A binder for this site has to satisfy several kinds of chemistry at once. The target, a CheY-like receiver protein from Bacillales (the sequence may be one domain of it), mixes positive and negative side chains with loop backbone and small nonpolar patches. The problem is to pair the polar groups and cover the greasy ones using a helical minibinder of 68 residues.

Target sequence: MAIAVVVNDEGIVTPIVEGTILRIIQQDHSVEDLRNPALDLTEGRRGATLRKAIELGATTFVAPPETFCELSYKKAQEEQISFINIPANQSFAQVAEQLKSGTIQQSNELPADEVVASAPVTK

Starting binder: DLNSPVTREDYLRYREELKRKALRYRRRHGVSERETERYLRNALDDLGFIYHDGLAKRAVRRLLRKFD

This is the structural model for those sequences.
């Protein structure tokens, strides 16, 4: 069981499309960093990073707002990914501490307003 | 036909169609340029997902329909 998180060069947890590093957190809290696959695409970026995380054994994804779009969110749910929903702009150090202390909550859903829409809502 | 996967040629054509539909939607519904650009960027990411994951053309039809 591993936890996927995307971070930028400053150690801030970001949406998939805003970070440079895909970080895999093992059960013993060690980390494996990879170049974020989203950097290699102009479109389908969220899906690419999600797919890589699943390939590396992630069962959980740390998700600030706007991490997933509609299709990538649906794919994550179909693959039974658990989500750790966090506010925007938290440091990885803050998230890591919450993981070690056991105070972080996992869910099989994200708030609907935090999944980016592919089209405007008219109401 | 809607059950067949999106080819590379289809993907490029759908990308341009999506751009056109988003612009038309903006004009029709008075959505700001900034919001249109945001939604188009996200829709293009979903289109890229459809293509790279080998999904059928019906998924693109559903995506395009959101801008009707």
């Amino acid at each position: 069981m591993a936890i996927a998180v995307v971070v930028n060069d400053e150690g801030i947890v970001t949406p998939i499309v805003e970070g440079t590093i895909l970080r895999i957190i093992q059960q013993d809290h060690s980390v494996e960093d990879l170049r974020n696959p989203a950097l290699d695409l102009t479109e389908g970026r969220r899906g690419a990073t999600l797919r890589k995380a699943i390939e590396l054994g992630a069962t959980t994804f740390v998700a600030p707002p706007e991490t997933f779009c509609e299709l990538s969110y649906k794919k994550a749910q179909e693959e039974q990914i658990s989500f750790i929903n966090i506010p925007a702009n938290q440091s990885f150090a803050q998230v890591a501490e919450q993981l070690k202390s056991g105070t972080i909550q996992q869910s099989n859903e994200l708030p609907a307003d935090e999944v980016v829409a592919s089209a405007p809502v008219t109401k | 036909d809607l059950n067949s996967p999106v080819t590379r040629e289809d993907y490029l054509r759908y990308r341009e169609e999506l751009k056109r539909k988003a612009l038309r939607y903006r004009r029709r519904h008075g959505v700001s340029e900034r919001e249109t650009e945001r939604y188009l960027r996200n829709a293009l990411d979903d289109l890229g997902f459809i293509y790279h994951d080998g999904l059928a053309k019906r998924a693109v039809r559903r995506l395009l329909r959101k801008f009707d």

The binder's second helix lies across target residues E43 to R51 and C69 to K75, while all three of its helices meet the loop from V116 to P120. Each step makes one substitution in the running best and is compared with it. Nothing here is measured: every structure and outcome is a computer prediction.

## Step 1: F49L

Does binder position 49 need an aromatic ring? F49, on helix 2, rests against target G47, L71 and K75, and leucine is a smaller, branched alternative.

Result: The modelled interaction gets much stronger, and F49L joins the running best. L49 packs against target L71 and S72, while binder N42 gains a hydrogen bond to target R46. The smaller side chain probably lets the helix settle more comfortably.

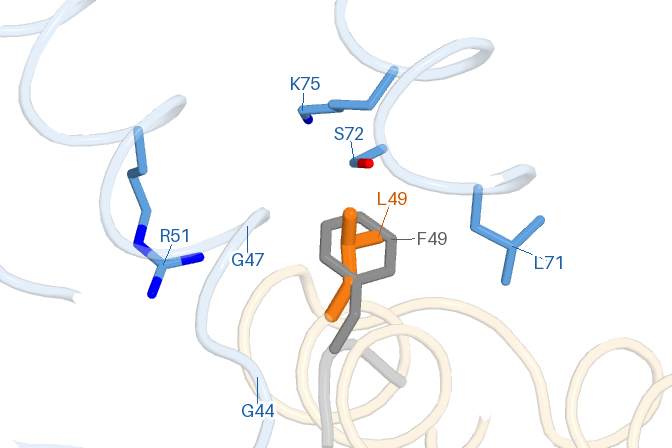
F49L beside target G47, L71, S72 and K75, with the old side chain gray, the new one orange and target residues blue. Dashes in these pictures mark polar contacts in a single prediction; the text follows the consensus of the predictions, so the two can differ.

## Step 2: D45S

Can serine do the work of binder D45? This helix 2 aspartate hydrogen-bonds to the backbone of target G44 and R45 and forms salt bridges with target R45 and R46.

Result: The modelled interaction is far weaker, with no reliable placement for the binder. A neutral hydroxyl presumably cannot replace a carboxylate that serves both backbone and arginines. D45 stays.

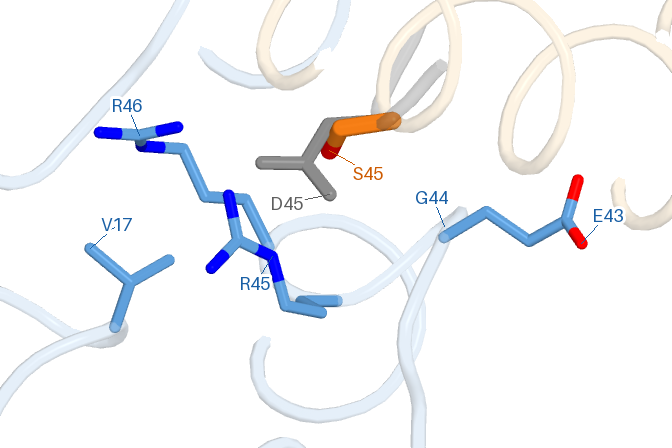
D45S laid onto the earlier design's pose, near target G44, R45 and R46.

## Step 3: R15E

What happens when a charge on helix 1 is reversed? Binder R15 lies against target E43 and forms a salt bridge with it.

Result: The reversal weakens the modelled interaction and is dropped. E15 has no lasting contact with the target, likely because an attractive pair has become two acids that repel.

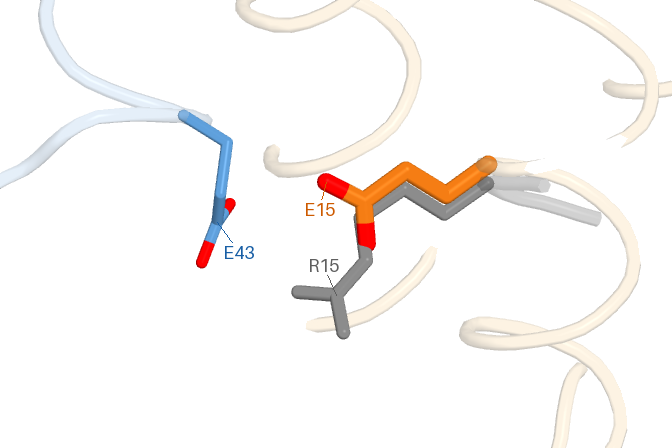
R15E beside target E43.

## Step 4: D45E

Is a longer acid equivalent at binder position 45? Glutamate keeps the charge that D45 offers target R45 and R46, but adds a methylene group.

Result: The modelled interaction weakens sharply, so aspartate remains. E45 still bonds to the loop backbone and pairs with target R45, but the salt bridge to target R46 disappears, as does binder N42's hydrogen bond to that arginine. Together with the serine variant, this suggests that charge and reach both matter.

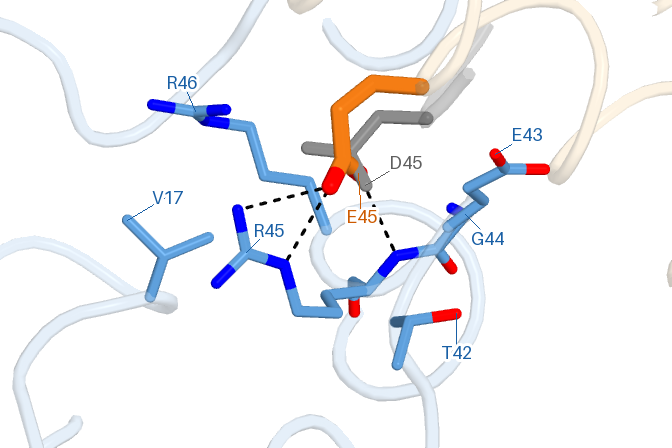
D45E with target E43, G44, R45 and R46.

## Step 5: K66I

Could a nonpolar residue replace binder K66? From helix 3, the lysine forms a salt bridge with target E70, hydrogen-bonds to S118 and touches A119.

Result: Isoleucine makes the modelled interaction much weaker and is not kept. It packs against target S118 and A119, but that apparently cannot repay the loss of both polar contacts.

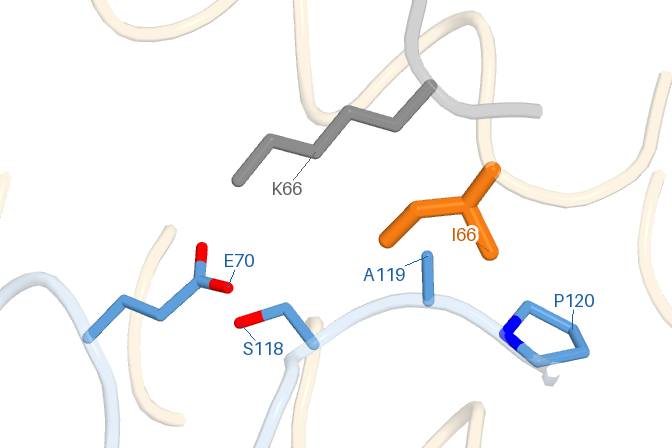
K66I near target E70, S118 and A119.

## Step 6: L63D

How does an acid fare at the edge of the interface? Binder L63, on helix 3, only grazes target S118.

Result: The modelled interaction becomes far weaker, and leucine stays. D63 also only grazes S118, so direct contacts explain little. The leucine may support the binder's own helix packing, which a charged group would disturb.

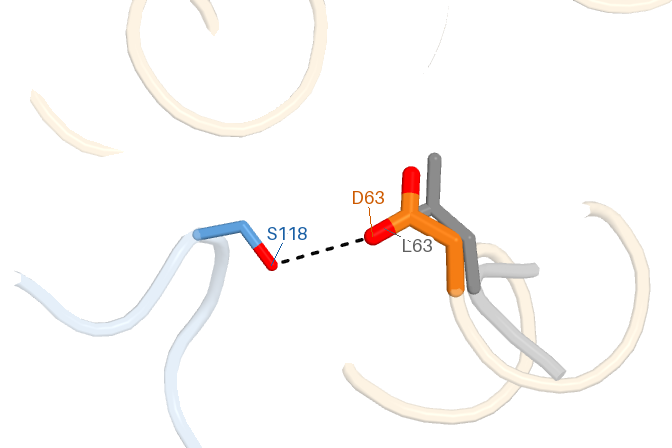
L63D beside target S118.

## Step 7: R26Y

What does tyrosine do at binder position 26? The existing arginine, on helix 1, makes no consistent contact with the target.

Result: The modelled interaction gets stronger, and R26Y is carried forward. Y26 hydrogen-bonds to the backbone of target S118 and packs against P120. Binder V31 and Y39 also gain contacts along this loop, although K66 and F67 each lose one. Tyrosine plausibly suits the spot by offering a ring to the proline and a hydroxyl to the backbone.

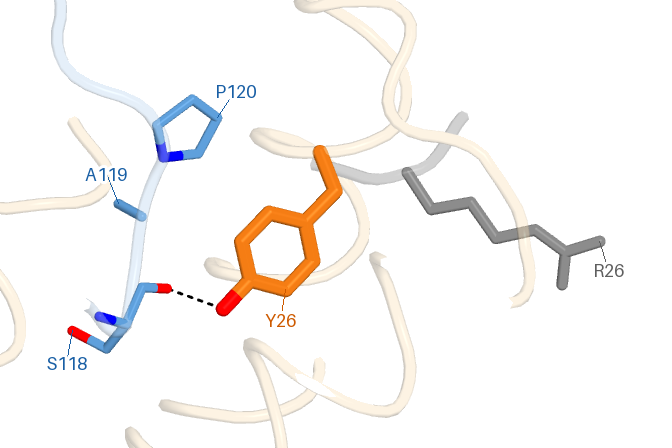
R26Y with target S118, A119 and P120.

## Step 8: R41L

What follows from removing one of two neighboring positive charges? Binder R41, on helix 2, sits close to target R45, and leucine would leave that position neutral.

Result: The modelled interaction is much weaker, and the prediction no longer settles on a trustworthy pose. R41 is retained. Its contacts do not explain this, though it may help the binder keep its shape.

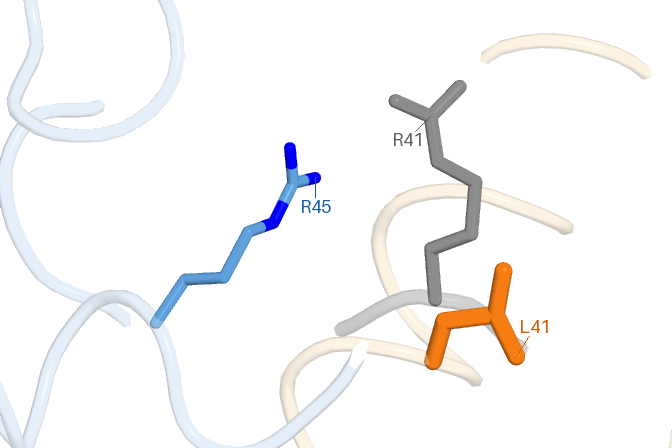
R41L beside target R45.

## Step 9: D46E

Does side-chain length matter at binder position 46? D46, on helix 2, touches target L71 and hydrogen-bonds to its backbone, close to the like-charged E70. Glutamate extends the acid by one carbon.

Result: The modelled interaction strengthens, so D46E enters the running best. E46 bonds to the backbone of both target E70 and L71 and packs against C69 and L71. The extra reach may let the carboxylate sit more favorably, even though it remains near the charge of E70.

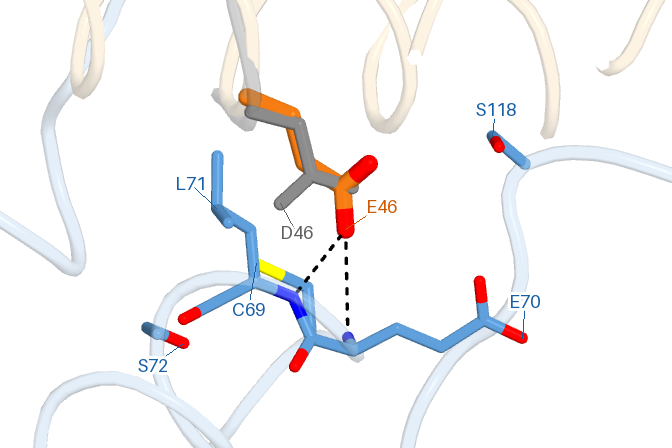
D46E with target C69, E70 and L71.

## Step 10: D53A

How much does binder D53 contribute? This helix 2 aspartate forms salt bridges with target R51 and K75, and alanine trims it to a methyl group.

Result: The modelled interaction gets far weaker, leaving no dependable pose, and D53 stays. The paired salt bridges probably anchor this end of the helix.

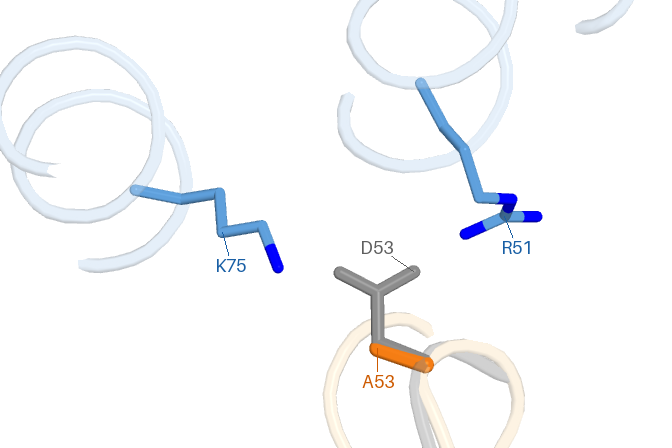
D53A laid onto the earlier design's pose, near target R51 and K75.

## Step 11: I50S

Can a small polar residue stand in for binder I50? The isoleucine, on helix 2, packs against target L71.

Result: Serine greatly weakens the modelled interaction and is discarded. S50 keeps no regular target contact, which suggests that L71 needs nonpolar cover from this position.

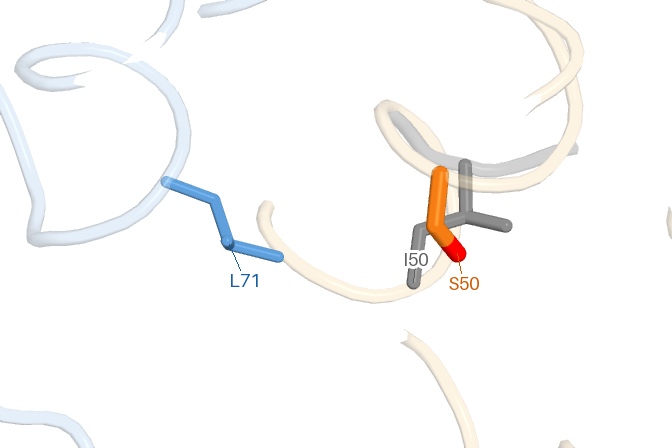
I50S beside target L71.

## Step 12: L44Y

What does a larger side chain do at binder position 44? L44, on helix 2, leans against target E43.

Result: The modelled interaction is about the same, and the running best keeps leucine. Y44 also rests on E43, and its backbone hydrogen-bonds to that of target G44. There seems to be room for a ring but little reward.

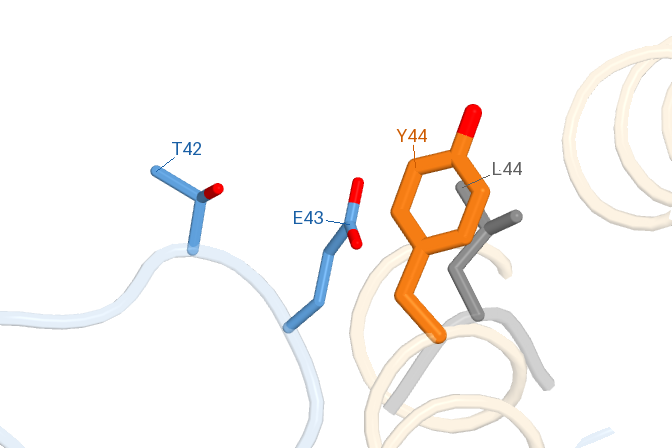
L44Y near target T42 and E43.

## Step 13: G48A

What does one methyl group change in the middle of helix 2? Binder G48 just brushes target E43 and G44.

Result: The modelled interaction gets weaker, so glycine remains. A48 packs against target E43, but binder V31 and Y39 lose contacts with the loop from A117 to P120. Although alanine generally favors helices, its methyl may nudge this one out of position.

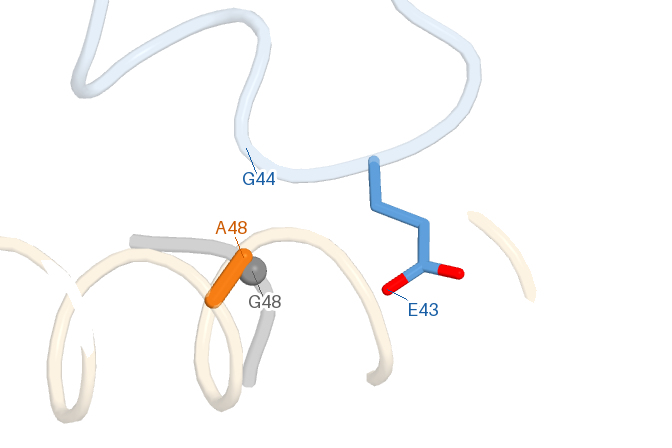
G48A with target E43 and G44.

## Step 14: F67M

Can a flexible chain replace the ring of binder F67? This helix 3 residue lies against target S118 and A119.

Result: Little changes in the modelled interaction, and F67 is kept. M67 touches the same two residues, so nonpolar bulk appears sufficient, with or without a ring.

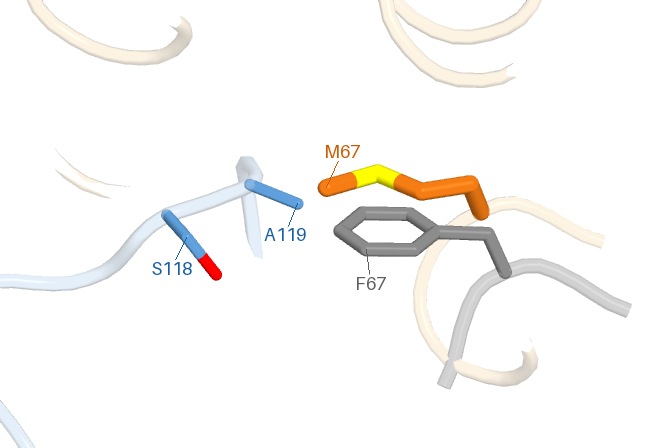
F67M beside target S118 and A119.

## Step 15: E46N

Does binder position 46 need a charge? E46 packs against target C69 and L71 and bonds to the backbone of E70 and L71. Asparagine is shorter and neutral.

Result: The modelled interaction holds roughly steady, and glutamate stays. N46 keeps its packing and backbone bond with target L71 and hydrogen-bonds to E70 without any charge repulsion. Lengthening the original aspartate and neutralizing it may be two ways to ease the same awkward fit beside E70.

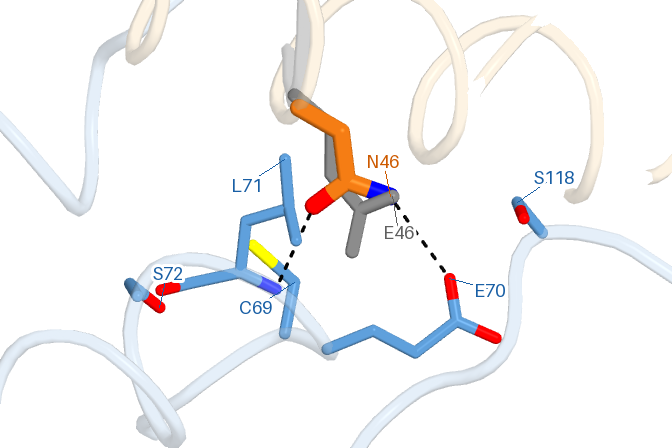
E46N with target C69, E70 and L71.

## Step 16: D53H

Can histidine serve at binder position 53? It would put a polar, mostly neutral ring where D53 pairs with target R51 and K75.

Result: The modelled interaction weakens greatly, and the binder's placement becomes uncertain. D53 is retained. With both alanine and histidine faring poorly, negative charge is the likely requirement.

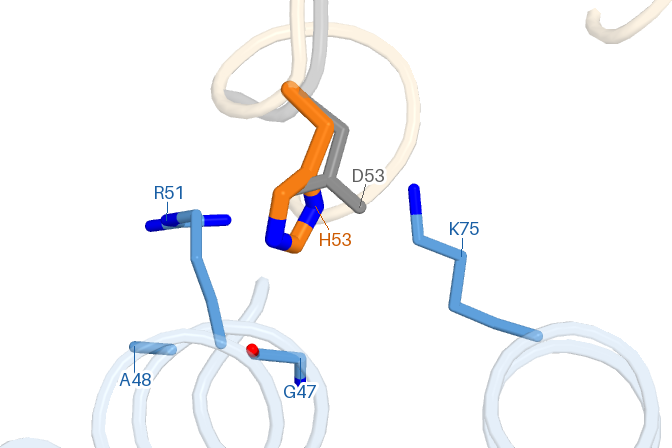
D53H laid onto the earlier design's pose, near target R51 and K75.

## Step 17: Y26Q

Is hydrogen-bonding ability enough at binder position 26? Y26 bonds to the backbone of target S118 and packs against P120, while glutamine offers an amide with no ring.

Result: The modelled interaction is far weaker, so tyrosine stays. Like the original arginine, Q26 finds no stable target contact, and binder V31 loses touch with P120. The rigid ring probably both covers the proline and positions the hydroxyl.

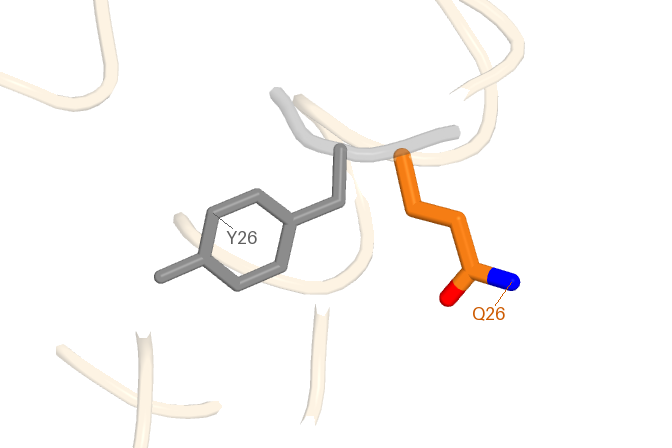
Y26Q, with the old binder laid onto the new pose and no target residue close enough to be drawn.

## What this target wants

The best design overall carries F49L, R26Y and D46E. Its modelled interaction is much stronger than that of the starting binder, and its interface is predicted with confidence.

Final binder: DLNSPVTREDYLRYREELKRKALRYYRRHGVSERETERYLRNALDELGLIYHDGLAKRAVRRLLRKFD

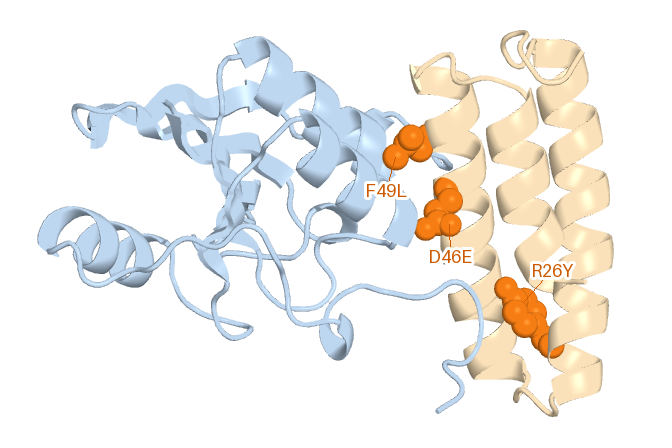
The whole final complex, with the target pale blue, the binder pale orange and the side chains that differ from the start as orange spheres.

The predictions favor an interface anchored by well-placed charges. Binder position 45 wants aspartate, to meet the backbone of target G44 to R46 and the charge of R46, and position 53 wants an acid facing target R51 and K75. Binder R15 and K66 supply positive partners for target E43 and E70.

Around target L71, the predictions favor nonpolar side chains of moderate size, L49 and I50, with glutamate or asparagine at binder position 46 to bond to the backbone. The target loop ending at P120 is best served by tyrosine at binder position 26, alongside Y25, V31 and Y39. There is some latitude at binder position 44 (leucine or tyrosine) and position 67 (phenylalanine or methionine).

The changes to avoid, on these predictions, are removing or reversing the paired charges, lengthening D45, adding bulk at G48, and making I50 small and polar. Binder R41 and L63 also deserve caution: neither has an obvious role in holding the target, yet the one substitution tried at each leaves the modelled interaction far weaker.